# Fitting a nanobody to the helices and strands of an ABM domain

How do you bind a surface that is part helix, part strand, with charged and nonpolar groups side by side? A partner has to displace water from that surface, and every polar group it buries needs some compensation. That is the problem posed by our target, a bacterial ABM domain-containing protein.

Here is the target: MSKGNVVLVVNCRIKPGKVEELMAALNANAEAARTTEPGCLQFDVLVDPEDPTRIMYYEVYRDQAAIEAHAQTAHHKTWYTVGPPMLDVRERSDFIRVAP

And here is the starting nanobody: QVQLVESGGGVVQPGRSLRLSCAASGFTGTPYFVGWYRQAPGKQRELVASIYVSIGIINYADSVKGRFTISRDNSKNTMYLQMNSLKPEDTAVYYCATDIRSGSRYYDYWGQGTQVTVSS

Co-folded model of the target and the binder:
Amino acid sequence: MSKGNVVLVVNCRIKPGKVEELMAALNANAEAARTTEPGCLQFDVLVDPEDPTRIMYYEVYRDQAAIEAHAQTAHHKTWYTVGPPMLDVRERSDFIRVAP
Amino acid sequence: QVQLVESGGGVVQPGRSLRLSCAASGFTGTPYFVGWYRQAPGKQRELVASIYVSIGIINYADSVKGRFTISRDNSKNTMYLQMNSLKPEDTAVYYCATDIRSGSRYYDYWGQGTQVTVSS
Repeated sequence: MSKGNVVLVVNCRIKPGKVEELMAALNANAEAARTTEPGCLQFDVLVDPEDPTRIMYYEVYRDQAAIEAHAQTAHHKTWYTVGPPMLDVRERSDFIRVAP
Repeated sequence: QVQLVESGGGVVQPGRSLRLSCAASGFTGTPYFVGWYRQAPGKQRELVASIYVSIGIINYADSVKGRFTISRDNSKNTMYLQMNSLKPEDTAVYYCATDIRSGSRYYDYWGQGTQVTVSS
């Protein structure tokens, strides 16, 4: 049942000069999450077509336990080491998926 | 107004210890993530130690594992980094960072940094 899945929406502004490096690190984390975590149902990385420093990433997890498992992975630790320092803004919003 | 204030930095000889503190004020919730980052001259900022507060997960960078201990005092809204067996390569500005929950949203905040210098 997809209802009750936890969704993280993370809006970011990348520091000038850091777009390529940030996106490489973020995409690596997203790919590892999608391919190695059974509880990660979706991990999309989005970019504003008119501003490459404005991005969003969209994560769907089966439940809270899946988020906790994600937090313990090597790829998440790597992301949290290098990612946040390259951002001017990082805002995370948590949702519960009610559809599809 | 959220404020993070680091203290406890200084100049010490190799092999000695320092304890850093990060006092947080201006909010009432429990953060999801608290962490210490450091930035050496000419290098990018790196995560040294972190706590995922609600789930109790603690992580360390390989370079400090076994020497540094992160902890948190809930009653004082204060995070600590105990740094033992300091090495010259630990020389850096140390920053505390946290997210602060407001409803269903989390915002990242950073302190101003405290200098740690390890030299003979």

Residues are numbered sequentially along each chain, without an antibody numbering scheme. Every structure and every effect on binding here is computed, not measured.

At the start, the binder's CDR2 loop lies against the target's helical residues from E68 to K77, while CDR3 runs along the strand around R90 to S93. CDR1 and the framework meet the target's Y80, T81, P84 and P85. Each variant is made from the best design so far and compared with it.

## 1. I57L

Following I57L, the nanobody is predicted to bind more strongly. This CDR2 residue rests against the target's Q72 both before and after. Leucine branches one carbon farther from the backbone and may fit the helix more comfortably, though the contacts don't reveal a reason. We carry L57 forward.

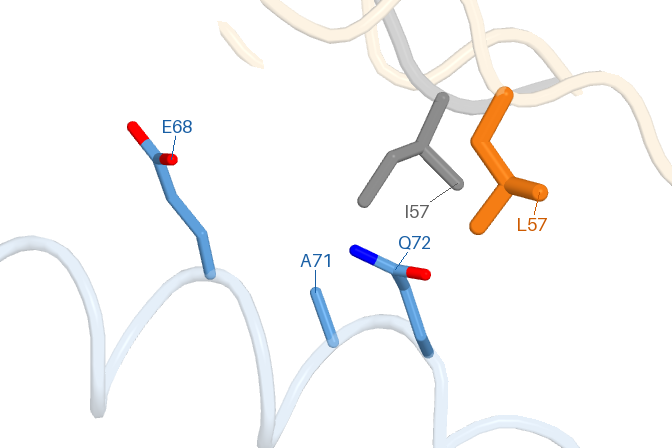
I57L beside the target's E68, A71 and Q72, with the old side chain in gray, the new one in orange and target residues in blue. These views use one predicted model apiece and draw its polar contacts as dashes; the text goes by what most predictions agree on, which may be fewer bonds.

## 2. I55W

Here's what I55W does in the prediction: it leaves affinity about the same. In CDR2, isoleucine touches the target's E68, and tryptophan reaches A71 as well. The wider reach brings no clear return, so we keep I55.

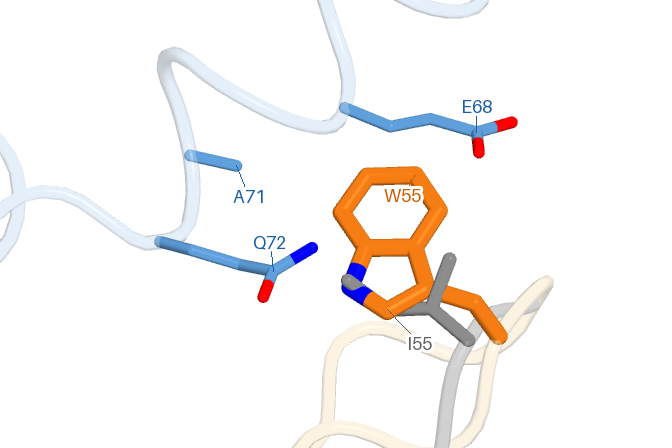
I55W with the target's E68, A71 and Q72.

## 3. Y107R

Y107R appears beneficial to predicted binding. The CDR3 tyrosine lies against the target's E91 and hydrogen-bonds to it, whereas arginine only grazes V89, R90 and E91. Elsewhere, the binder's L57 picks up the target's A71.

A positive charge near the glutamate may help, but such thin contacts don't really explain the gain. R107 joins the best design so far.

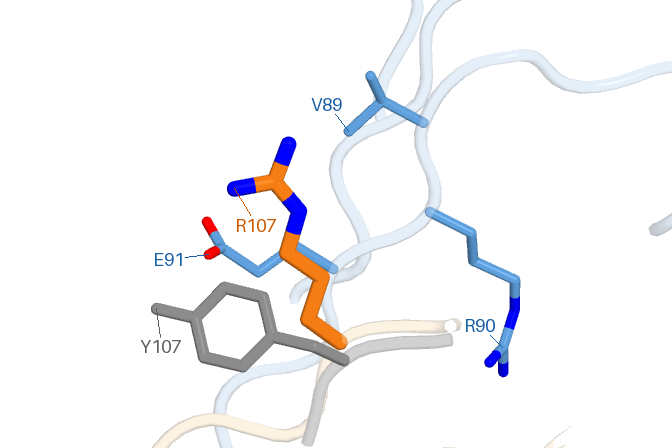
Y107R near the target's V89, R90 and E91.

## 4. F33Y

Following F33Y, modelled binding is weaker. Either ring at this CDR1 position sits against the target's Y80. The losses come elsewhere: the binder's L57 leaves the target's A71, and a backbone hydrogen bond between binder Y60 and target K77 disappears. Perhaps the added hydroxyl nudges the fit in this particular design. F33 stays.

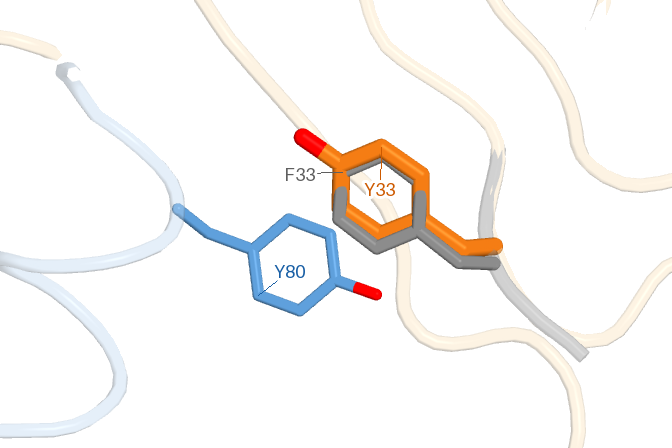
F33Y next to the target's Y80.

## 5. N59D/R105Q

Here's what N59D/R105Q does: it keeps computed affinity roughly unchanged. In CDR2, N59 hardly reaches the target's K77, while aspartate forms a salt bridge with it. In CDR3, glutamine gives up R105's salt bridge to the target's E91 and instead contacts and hydrogen-bonds to S93.

Target K77 also loses its hydrogen bond with binder Y60 and its closeness to the like-charged binder K65. Gains and losses may cancel, and we take neither substitution.

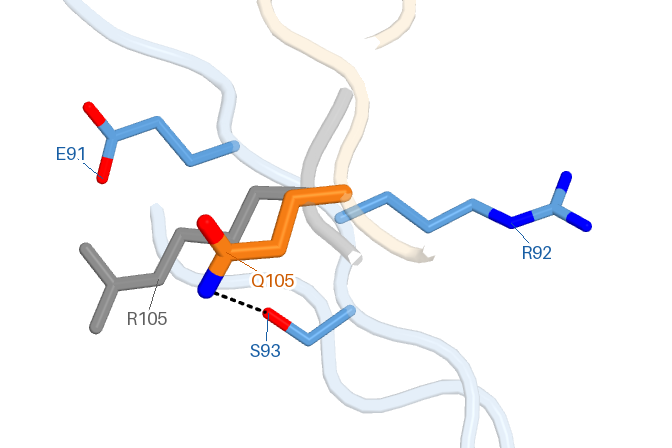
R105Q with the target's E91, R92 and S93.

## 6. Y52S

Y52S appears inconsequential for predicted binding. The CDR2 tyrosine leans on the target's H76 and hydrogen-bonds to it; serine makes no lasting contact. Meanwhile, binder I55 gains target Q72, and binder L57 loses target A71. So a well-connected side chain may contribute less than you would guess. With nothing gained, Y52 remains.

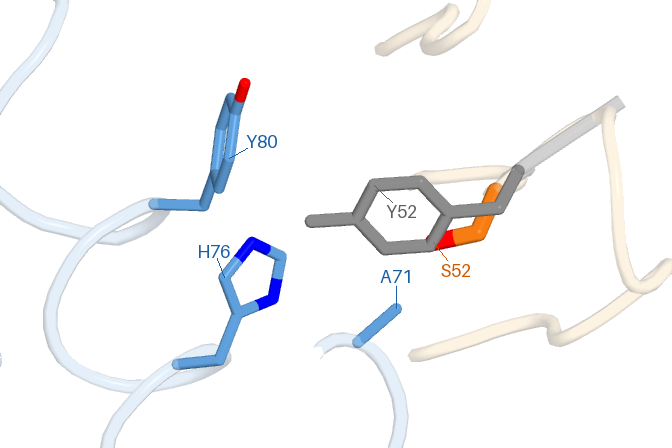
Y52S near the target's A71, H76 and Y80.

## 7. S104Q

Following S104Q, the nanobody is expected to bind about as strongly as before. Serine in CDR3 skims the target's R92, S93 and D94. Glutamine makes a main-chain hydrogen bond to the backbone of D94, a bond that doesn't use its longer side chain. The binder's L57 again slips off the target's A71. We keep S104.

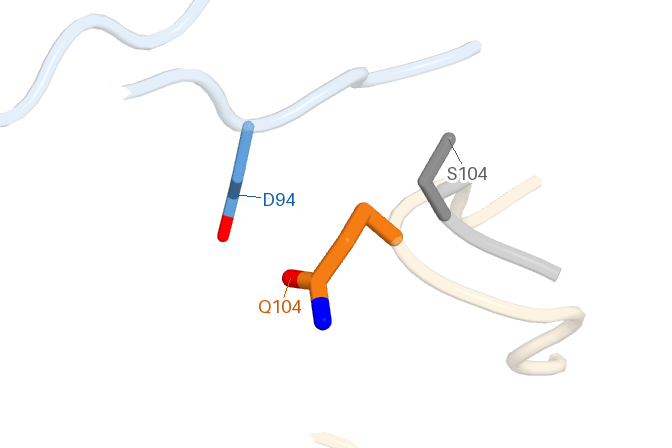
S104Q beside the target's D94.

## 8. Y32F

Here's what Y32F does to modelled affinity: it leaves it essentially where it was. Without the hydroxyl, this CDR1 ring goes from resting on the target's R92 to merely brushing it, and the bond from binder Y60 to target K77 is lost. Neither contact seems decisive here. Y32 stays.

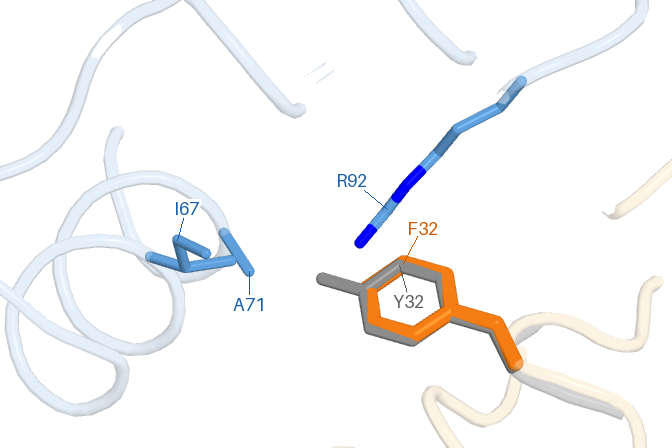
Y32F with the target's I67, A71 and R92.

## 9. F33Y/R107H

F33Y/R107H appears severely detrimental to predicted binding. Y33 still meets the target's Y80, and histidine contacts and hydrogen-bonds to the target's E91, which arginine only grazed. However, binder R105 stops packing against E91, and binder K65 moves away from target K77.

The drop exceeds that of F33Y alone, suggesting that the mostly neutral histidine adds a cost in this pair, perhaps by removing positive charge near E91. We take neither substitution.

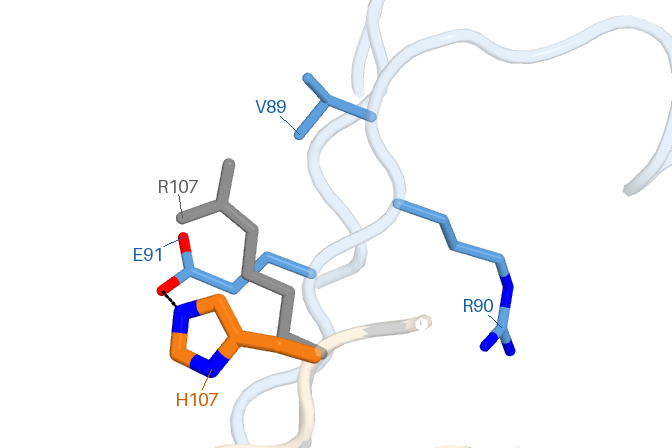
R107H near the target's V89, R90 and E91.

## 10. R105W

Following R105W, the nanobody is predicted to bind more strongly. Arginine lies against the target's E91 and forms a salt bridge with it. Tryptophan spreads across the target's V9, N11, E91, R92 and S93. Next door, binder S104 gains a backbone hydrogen bond to target S93, although binder L57 loses target A71.

The likely lesson is that a broad, flat ring covering these strands is worth more than the salt bridge it replaces. We carry W105 forward with L57 and R107.

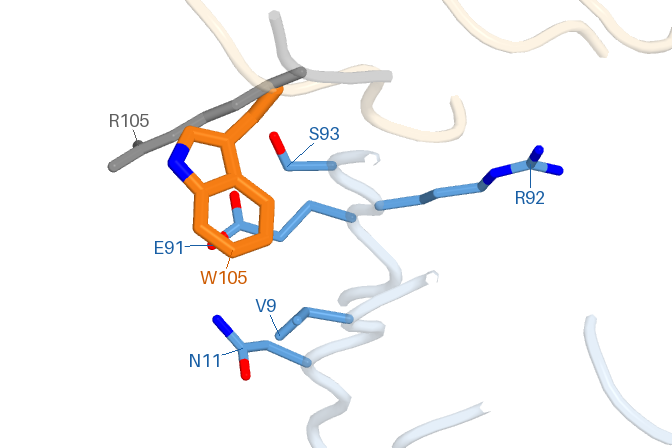
R105W with the target's V9, N11, E91, R92 and S93.

## 11. F33Y

Here's what F33Y does with W105 in place: it keeps predicted affinity about the same. The ring stays on the target's Y80. Binder L47 gains a main-chain hydrogen bond with target T81, while binder Y52 loses its hold on target H76.

Compare this with variant 4, and the hydroxyl's cost seems to depend on the rest of the design. We retain F33.

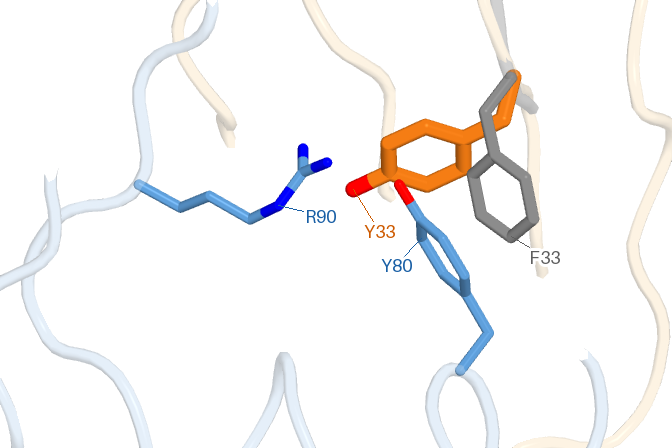
F33Y with the target's Y80 and R90.

## 12. D108R

D108R appears highly detrimental to computed binding. The CDR3 aspartate sits against the target's R90, with both a salt bridge and a hydrogen bond between their backbones. With arginine, the binder can't be placed reliably, so we have no new contacts to read. Repulsion from R90 is a plausible cause. D108 stays.

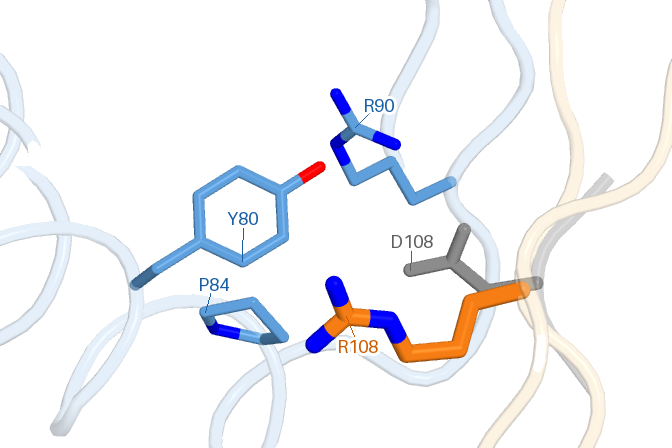
D108R, laid onto the earlier design's pose, near the target's Y80, P84 and R90.

## 13. N59Q/D108K

Following N59Q/D108K, predicted binding is far weaker. Beforehand, N59 touches the target's K77 and D108 pairs with the target's R90; afterward, the complex is too uncertain to interpret. We can't separate the two substitutions, but the resemblance to D108R casts suspicion on a positive charge facing R90. Neither is kept.

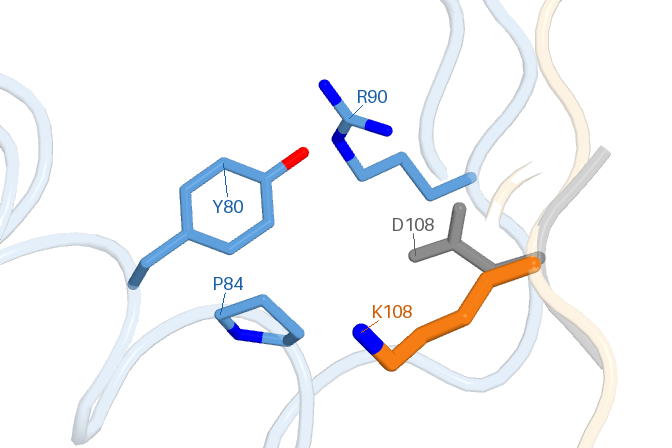
D108K, laid onto the earlier design's pose, with the target's Y80, P84 and R90.

## 14. Y106W

Here's what Y106W does: it leaves expected affinity about unchanged. Both residues hydrogen-bond through the main chain to the backbone of the target's R92. This CDR3 position seems to work chiefly through its backbone, which would explain why a larger ring adds little. We keep Y106.

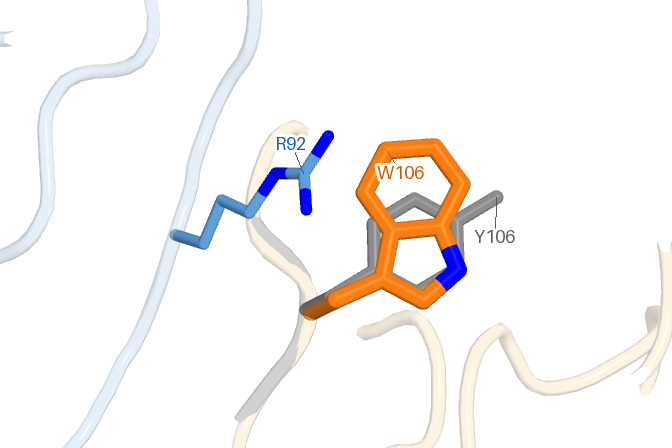
Y106W beside the target's R92.

## 15. Y52F/D108W

Y52F/D108W appears beneficial to modelled binding. F52 gives up the tyrosine's contact with target A71 and its hydrogen bond to H76, and settles against H76 and Y80. W108 loses the salt bridge to target R90 but preserves the packing and backbone bond there, and extends to Y80 and P84. Binder L47 gains target Y80, binder L57 regains target A71, and binder N59 leaves target K77.

More nonpolar burial around Y80 plausibly explains the gain, though neither substitution is tested alone. Notice that the salt bridge is dispensable in this pair, so the earlier trouble at 108 may have come mainly from adding positive charge. Both substitutions go forward.

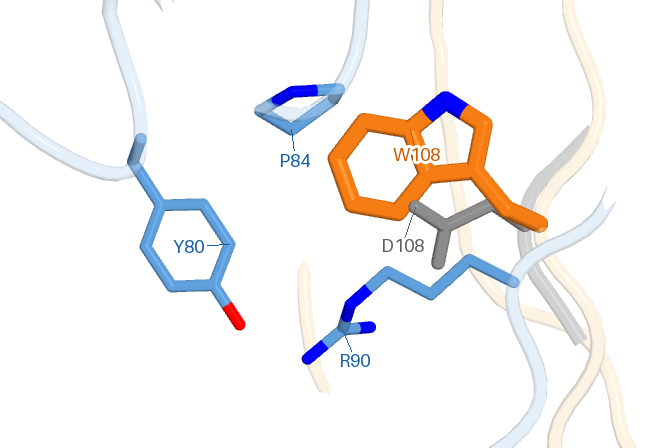
D108W with the target's Y80, P84 and R90.

## 16. F33V

Following F33V, the nanobody is predicted to bind more weakly. Phenylalanine lies against the target's Y80, but valine scarcely reaches it, and the binder's L47 loses that contact too. Valine is probably too short to fill the space. We keep F33.

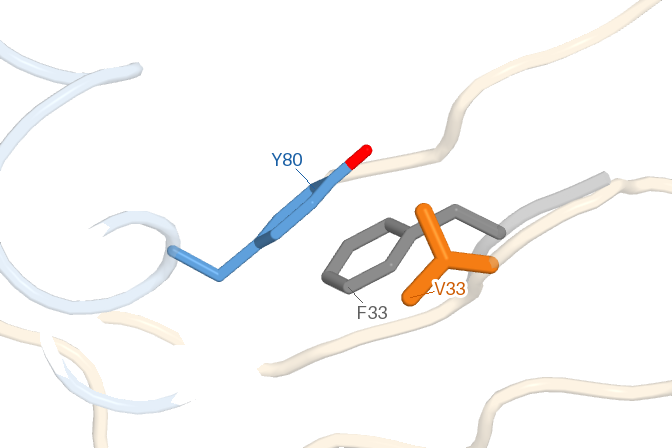
F33V next to the target's Y80.

## What this target wants

The best design overall is variant 15, which carries Y52F/I57L/R105W/Y107R/D108W. It is predicted to bind far better than the start, with a confidently modelled interface.

Here is its sequence: QVQLVESGGGVVQPGRSLRLSCAASGFTGTPYFVGWYRQAPGKQRELVASIFVSIGLINYADSVKGRFTISRDNSKNTMYLQMNSLKPEDTAVYYCATDIRSGSWYRWYWGQGTQVTVSS

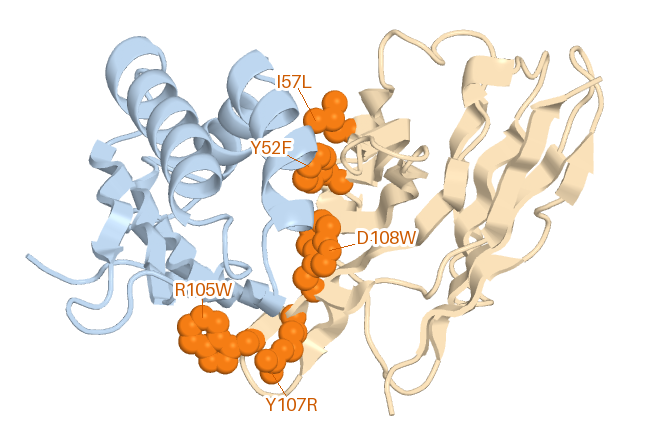
The final complex, with the target in pale blue, the binder in pale orange and the side chains that differ from the start as orange spheres.

On the helical side, the predictions favor surrounding the target's Y80 with large nonpolar groups: the binder's F33, L47, F52 and W108. The framework's Y37, R45 and W110 cover the target's P84 and P85 patch, and leucine at binder position 57 suits the target's A71 and Q72.

Along the strands, they favor a CDR3 held by backbone hydrogen bonds at 104, 106 and 108, with a broad aromatic ring at 105. They also favor arginine at 107, which in the final model forms a salt bridge with the target's E91.

They argue against positive charge at binder position 108, against shrinking F33 to valine, and against pairing Y33 with H107; tyrosine at 33 is neutral at best. Bulk alone isn't rewarded either, since tryptophan brings no clear gain at 55 or 106. The predictions favor large rings where they can cover the target's strands or close in around its Y80.